# Mutations in a minibinder designed against phosphoglycolate phosphatase

The target was phosphoglycolate phosphatase from Pseudoalteromonas luteoviolacea.

Target sequence: MTKAILFDLDGTLLDTSDDLGAALNHVLKEHGLPTLSKSEYSPAISDGVKALLEVGFKEKLKNYDLTTLRQQVLDYYESNIAIHSHCFTGIDKLLQHLHQNGVAVGIVTNKPEFLTFPLLKHIDTLKNIEVVVCGDTLEVAKPHPDPLLFAAEKLGVPASKASYVGDAERDIAAAKAAKMRSIAALWGFIPSLEEAQSWQADLNLNHPTDIISHI

Starting binder sequence: MSISSARFRRRLAAFRRLLARRIRRGGFSDPRITLEEFESLDDDEFEDFLADNGFTDDFFDFLFSR

The predicted pose of the binder on its target:
Amino acid sequence: MTKAILFDLDGTLLDTSDDLGAALNHVLKEHGLPTLSKSEYSPAISDGVKALLEVGFKEKLKNYDLTTLRQQVLDYYESNIAIHSHCFTGIDKLLQHLHQNGVAVGIVTNKPEFLTFPLLKHIDTLKNIEVVVCGDTLEVAKPHPDPLLFAAEKLGVPASKASYVGDAERDIAAAKAAKMRSIAALWGFIPSLEEAQSWQADLNLNHPTDIISHI
Amino acid sequence: MSISSARFRRRLAAFRRLLARRIRRGGFSDPRITLEEFESLDDDEFEDFLADNGFTDDFFDFLFSR
């Protein structure tokens, strides 16, 4: 009897990895360094921009000001926010099913508002989702439960009838603290299957459409 | 103001709002600053505040959060 599903954005609804990879590669080129293939930058996506810069620049990173490089990556990423980003396979079908069955949908991400809303504007599948809680919408972010509880309140659904879907430990921790069903998105940017299993989510799912049989 | 400078100011403003909310809930144990003192900082003073108090990594962690 699920009445609402809340979703993380990056690594759950959207594969944003190739826009981050493009931003890293742009900065590498600007400094006269070789670019990385998808297989080379993909493992660092879950570890943040400093990890991306470490993989791209390697031992040469010490020759640069880290603050300058992070600004250059963000400048490119923000200017090219949704060039390669797309919904994971099955998200469109899942969201259509939820709509047809009257299940409310919201987004809860730690991504800041100034990046989140321009990104969503370019993704037709997601642009009708009205409840969006970003990393700076409240004074606390995941793994704190308040962003999830705030989103559920805005949807008019009690936490006990909501599920949260995410691809990071902080997502599962937030869902548990909010007393919502926790769903690990194994299709996302997980560090490993073994680590994801250690989060002890209520459900560990390999495909977005697998959610349909659990609502 | 250049596009790059406008983006940087927007990023600072977003993080500044987050820090102001933290100050309203109890401030920082080190450094100690009132909300009034914090809100009186201009942009250059705010940048110096971030660097002087070790918030530069926190700023970028926020900007790249997901």
């Amino acid at each position: 009897m699920t009445k609402a599903i809340l979703f993380d954005l990056d690594g759950t609804l959207l594969d944003t990895s190739d826009d981050l990879g493009a931003a890293l590669n742009h900065v590498l080129k600007e400094h006269g360094l070789p670019t990385l293939s998808k297989s080379e930058y993909s493992p660092a996506i879950s570890d943040g921009v400093k990890a991306l810069l470490e993989v791209g620049f390697k031992e040469k990173l010490k020759n640069y000001d880290l603050t300058t490089l992070r600004q250059q990556v963000l400048d490119y990423y923000e200017s090219n926010i949704a060039i390669h980003s797309h919904c994971f396979t099955g998200i469109d079908k899942l969201l259509q099913h939820l709509h047809q069955n009257g299940v409310a949908v919201g987004i809860v991400t730690n991504k800041p508002e100034f990046l989140t809303f321009p990104l969503l504007k370019h993704i037709d599948t997601l642009k009708n989702i009205e409840v969006v809680v970003c990393g700076d919408t409240l004074e606390v972010a995941k793994p704190h439960p308040d962003p999830l509880l705030f989103a559920a309140e805005k949807l008019g659904v009690p936490a006990s009838k909501a599920s949260y879907v995410g691809d990071a430990e902080r997502d599962i921790a937030a869902a548990k603290a909010a007393k919502m069903r926790s769903i690990a998105a194994l299709w996302g940017f997980i560090p490993s299957l073994e680590e994801a299993q250690s989060w002890q989510a209520d459900l560990n799912l390999n495909h977005p459409t697998d959610i349909i049989s659990h609502i | 103001m250049s596009i790059s400078s406008a983006r940087f100011r927007r990023r600072l403003a977003a993080f500044r709002r987050l820090l102001a909310r933290r100050i309203r809930r109890g401030g920082f144990s080190d450094p100690r600053i009132t909300l009034e003192e914090f809100e009186s900082l201009d942009d250059d003073e705010f940048e110096d505040f971030l660097a002087d108090n070790g918030f530069t990594d926190d700023f970028f962690d926020f900007l790249f959060s997901r």

All structures and effects on binding were computed, and none was tested experimentally.

## R25E and F64L

R25E with F64L yielded a binder predicted to grip the target less firmly than the parent sequence, initially the starting design. In binder helix 1, Arg25 had formed a salt bridge with target Glu139, whereas Glu25 made no stable contact, possibly through charge repulsion. In helix 4, Leu64 retained the packing of Phe64 against target Val49, Arg70 and Leu74 but lost Val73. Neither mutation was kept.

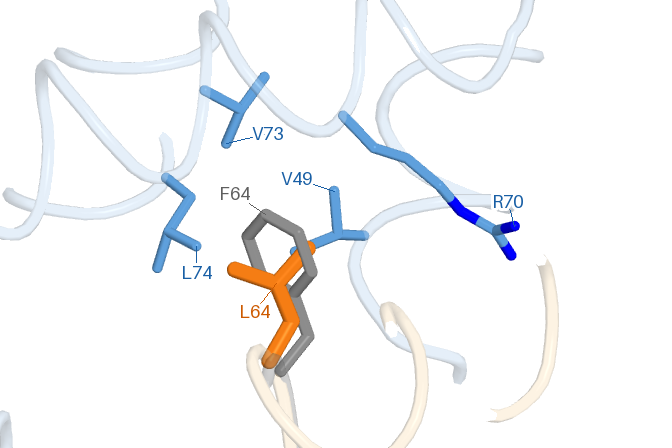
F64L beside target Val49, Arg70, Val73 and Leu74, with the old side chain gray, the new one orange and target residues blue. Dashes in these pictures mark polar contacts in a single prediction; some don't hold up in repeat predictions, and the text doesn't count them.

## R11K, D57N, F62L and F64L

Predicted binding after R11K, D57N, F62L and F64L was far worse than that of the parent sequence, and the variant was discarded. Binder Arg11 had formed salt bridges with target Asp75 and Glu78, and binder Asp57 with target Arg70. Binder Phe62 had rested against target Pro112 and Asp136. Removing a charge while shrinking both aromatic side chains may have been too costly, but the variant could not be placed reliably on the target.

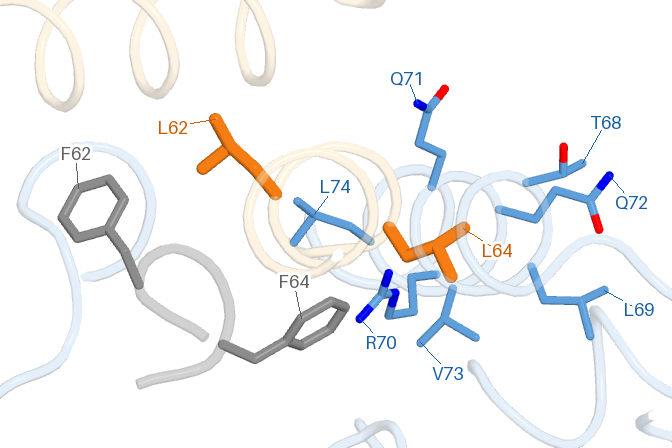
F64L and F62L, overlaid on the parent pose, near target Arg70, Gln71, Val73 and Leu74.

## R7E and F64D

For the R7E/F64D variant, the interface was predicted to bind far worse, and the parent sequence was retained. Binder Arg7 had touched target Glu78 and hydrogen-bonded to Ser79. No dependable pose emerged, but Glu7 would presumably face a like charge, and Asp64 would bring a carboxylate into a largely hydrophobic patch.

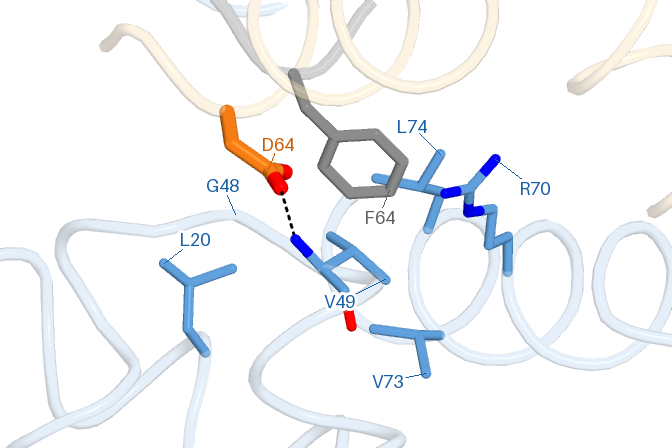
F64D near target Val49, Arg70, Val73 and Leu74.

## R21E and F60Q

With R21E and F60Q, predicted binding fell sharply, and both were dropped. Binder Arg21 had hydrogen-bonded to the target backbone at Asp136 and Leu138, which glutamate could not do as a donor. Binder Phe60 had covered target Thr67, Arg70 and Gln71 with a ring that glutamine lacks. These explanations remained tentative because the binding mode was unresolved.

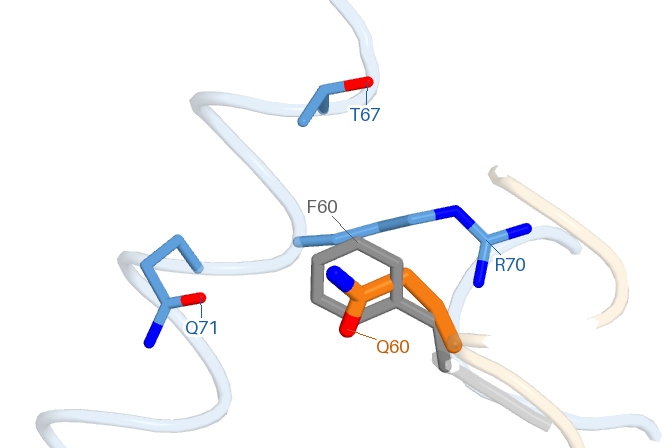
F60Q near target Thr67, Arg70 and Gln71.

## D57W and L63F

Once D57W and L63F were introduced, the design became a much weaker binder in the model, and it was set aside. Tryptophan could not replace the salt bridge from binder Asp57 to target Arg70. Binder Leu63 had fitted against target Leu74 and Phe114, where phenylalanine may have been too bulky, although no reliable complex was available to confirm this.

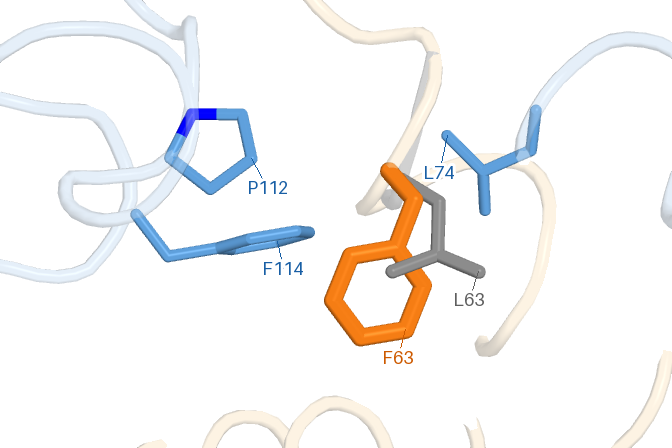
L63F near target Leu74, Pro112 and Phe114.

## R11Y and R25K

R11Y with R25K yielded a binder expected to grip the target about as firmly as the parent sequence, which stayed in place. Like arginine, binder Tyr11 lay against target Leu74 and Phe114, but it engaged Asp75 and Glu78 through hydrogen bonds instead of salt bridges. Binder Lys25 preserved the salt bridge to target Glu139. A positive charge at position 11 therefore appeared dispensable.

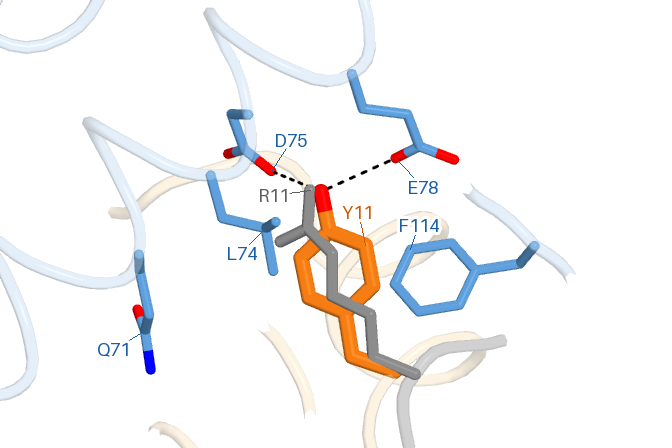
R11Y among target Gln71, Leu74, Asp75, Glu78 and Phe114.

## R11H and G27R

Computed binding after R11H and G27R was better than that of the parent sequence. Binder His11 gave up the arginine's salt bridges but hydrogen-bonded to target Gln71 and Glu78 while still touching Leu74 and Phe114. In a binder loop, Gly27 had made no stable contact, whereas Arg27 reached target Val140 and formed a salt bridge with Glu139. Either mutation could have contributed, and this variant became the parent sequence.

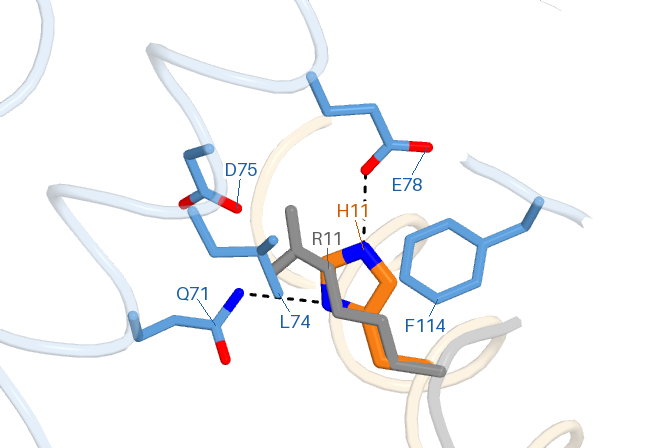
R11H among target Gln71, Leu74, Asp75, Glu78 and Phe114.

## F8L and R27Q

The interface of the F8L/R27Q variant was predicted to bind worse, so neither mutation was retained. Binder Leu8 only grazed target Gln71, against which Phe8 had packed. Binder Gln27 lost the salt bridge to target Glu139 and scarcely reached Val140, suggesting that a long, positive side chain suited this position.

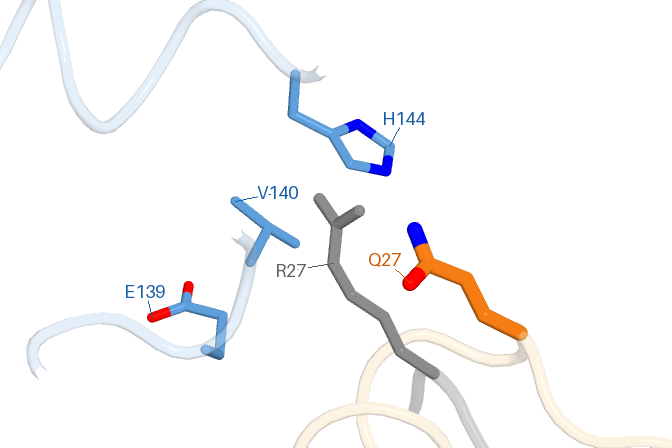
R27Q near target Glu139, Val140 and His144.

## H11F and L63R

Modeled binding dropped steeply with H11F and L63R, and the variant was rejected. Phenylalanine could not reproduce the hydrogen bonds from binder His11 to target Gln71 and Glu78, and binder Arg63 would put a charge against hydrophobic target Leu74 and Phe114. Without a trustworthy pose, both causes remained inferences.

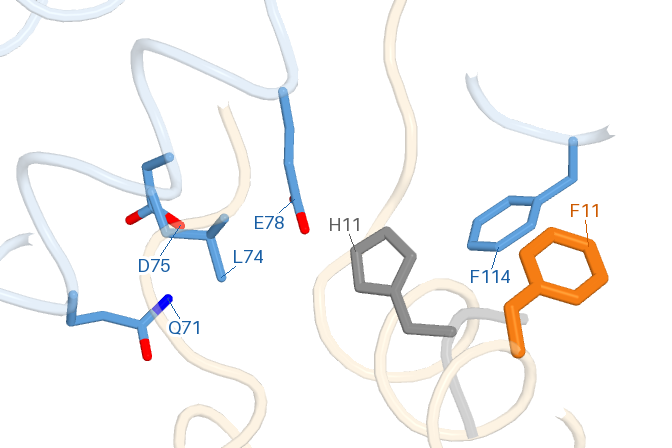
H11F among target Gln71, Leu74, Asp75, Glu78 and Phe114.

## H11R, A14F, T56V and F59Y

Once H11R, A14F, T56V and F59Y were introduced, the design was predicted to be a far weaker binder, and it was not pursued. Binder Arg11 regained its salt bridges to target Asp75 and Glu78, and binder Phe14 reached target Phe114, which alanine had not. Val56 and Tyr59 in helix 4 made only glancing contacts. Elsewhere, binder Phe8 separated from target Gln71, and binder Leu18 and Arg22 from target Glu139. The added bulk may have displaced helix 1, but the contacts did not clearly explain so large a loss.

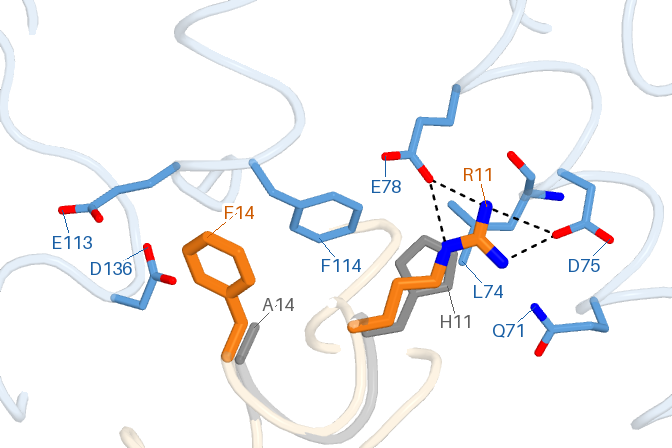
H11R and A14F near target Leu74, Asp75, Glu78, Phe114 and Asp136.

## F60L and F62M

F60L with F62M yielded a binder predicted to hold the target far less firmly than the parent sequence, which was kept. Binder Phe60 had lain against target Thr67 and Arg70, and binder Phe62 against target Pro112 and Asp136. The variant's placement was uncertain. Because both replacements were hydrophobic, ring size or shape may have mattered at one or both positions.

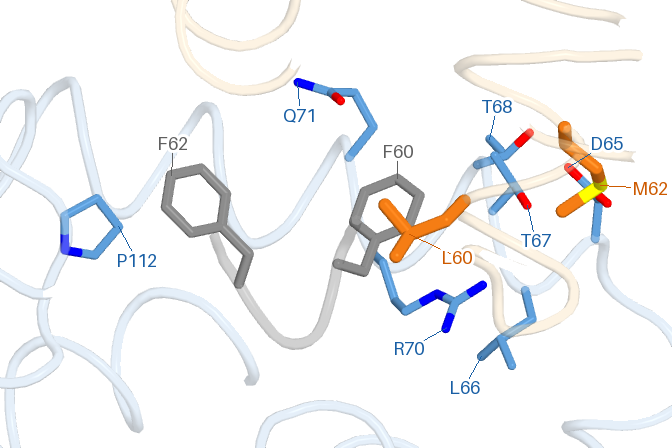
F62M and F60L, overlaid on the parent pose, near target Thr67, Arg70, Gln71 and Pro112.

## F60Q and R66K

Predicted binding after F60Q and R66K was worse than that of the parent sequence, and both were discarded. Binder Gln60 merely brushed target Thr67 and Arg70. At the binder's C-terminus, Lys66 kept the backbone hydrogen bond with target Asn110 but lost the arginine's salt bridge to Asp167, hydrogen bond to the Asp10 backbone and packing against Phe189. Charge alone apparently could not replace the reach and shape of the guanidinium group.

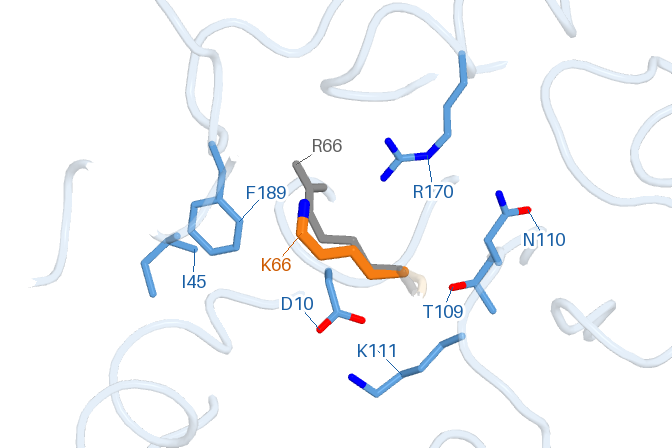
R66K among target Asp10, Thr109, Asn110, Arg170 and Phe189.

## R25K and S65A

For the R25K/S65A variant, the modeled interface bound better. Binder Lys25 still touched target Glu139, although without a salt bridge, and binder Ala65 rested against target Asn110 as serine had. The backbone of binder Arg66 switched its hydrogen bond from target Thr109 to Arg170. These small changes did not readily explain the gain. The variant became the parent sequence.

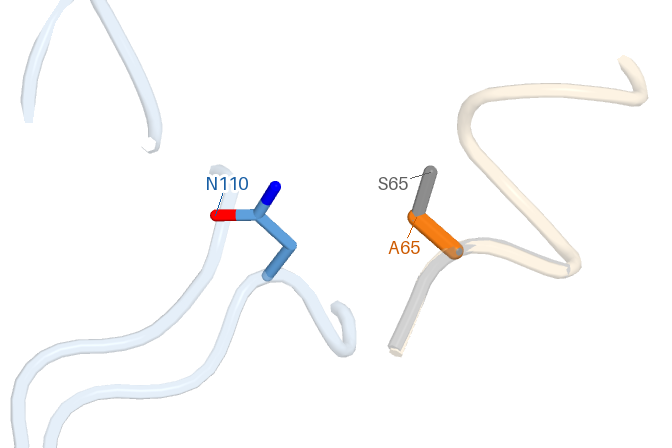
S65A beside target Asn110.

## F8Q, R21K, D30E and F64L

With F8Q, R21K, D30E and F64L, predicted binding rose, and all were carried forward. Binder Gln8 lost contact with target Gln71, and binder position 30 remained outside the interface. Binder Lys21 hydrogen-bonded to the target backbone at Thr137 as well as Asp136, while binder Leu64 again lost target Val73. Binder Asp61 gained a salt bridge to target Arg70, and binder Arg66 a hydrogen bond to the target Ser46 backbone. The new polar contacts may have outweighed the lost packing, although no mutation could be credited alone.

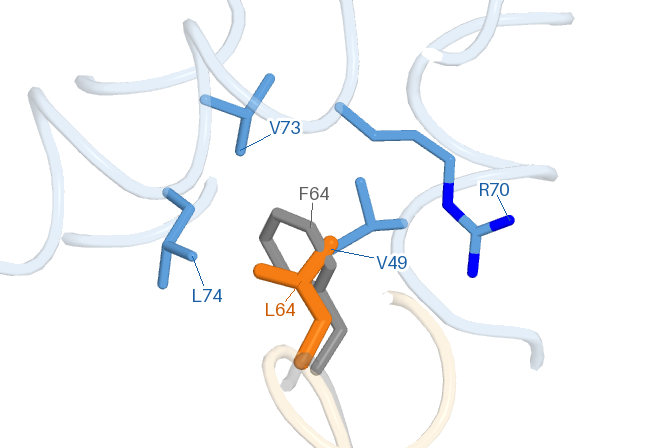
F64L beside target Val49, Arg70, Val73 and Leu74.

## S2N and F28A

Once S2N and F28A were introduced, the design became a weaker binder in the model, and neither was adopted. Both positions lay in binder loops and had no stable target contact before or after. The contacts thus offered no explanation, though Phe28 may have supported the binder's own fold.

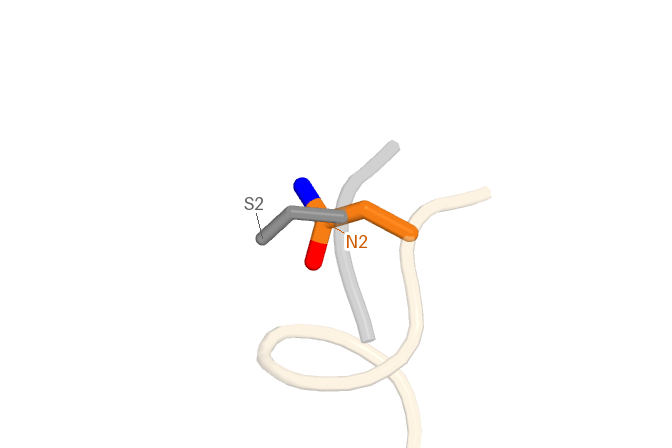
S2N, with no target residue close enough to be drawn.

## R10L, K21P, F60K and A65G

R10L, K21P, F60K and A65G yielded a binder expected to grip the target far less firmly than the parent sequence, and it was discarded. Binder Arg10 had formed a salt bridge with target Glu78, which leucine could not. Pro21 would lose the lysine's hydrogen bonds and probably distort helix 1, Lys60 would face positive target Arg70, and Gly65 would offer less surface to target Asn110. No credible pose was obtained to distinguish these possibilities.

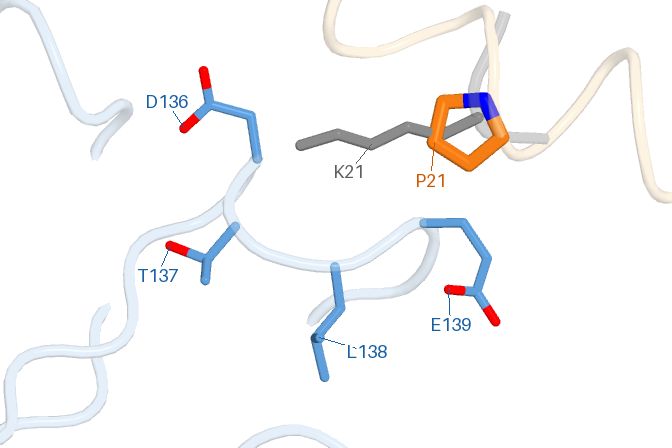
K21P, overlaid on the parent pose, near target Asp136, Thr137, Leu138 and Glu139.

## Final sequence and interface preferences

The best design carried F8Q, R11H, R21K, R25K, G27R, D30E, F64L and S65A. It had a confidently modeled interface and was predicted to bind far better than the starting design.

Final binder sequence: MSISSARQRRHLAAFRRLLAKRIRKGRFSEPRITLEEFESLDDDEFEDFLADNGFTDDFFDFLLAR

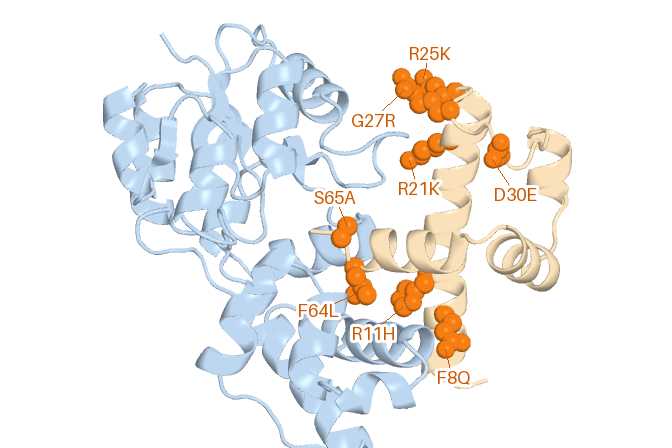
The final complex, with the target pale blue, the binder pale orange and side chains that differ from the start shown as orange spheres.

Mutations were always combined, so preferences at single positions were inferred. Along binder helix 1 and the following loop, the predictions favored positive side chains facing acidic target surfaces: Arg7 and Arg10 at Glu78, and Lys21, Lys25 and Arg27 around Glu139. Binder position 11 suited a residue such as histidine that could both hydrogen-bond to target Glu78 and pack against Leu74 and Phe114.

In binder helix 4, the predictions favored phenylalanine at 60 and 62 and leucine at 63, with leucine or phenylalanine accepted at 64. These residues covered target Val49, Thr67, Arg70, Leu74, Pro112 and Phe114, while binder Asp57 and Asp61 paired with target Arg70. At the C-terminus, the favored arrangement was a small Ala65 against target Asn110 and Arg66 reaching target Asp10, Asp167 and Phe189.

The predictions disfavored variants with acidic residues at binder positions 7, 21 or 25, charges at 60, 63 or 64, proline within helix 1, or replacements of Phe60, Phe62 or Arg66.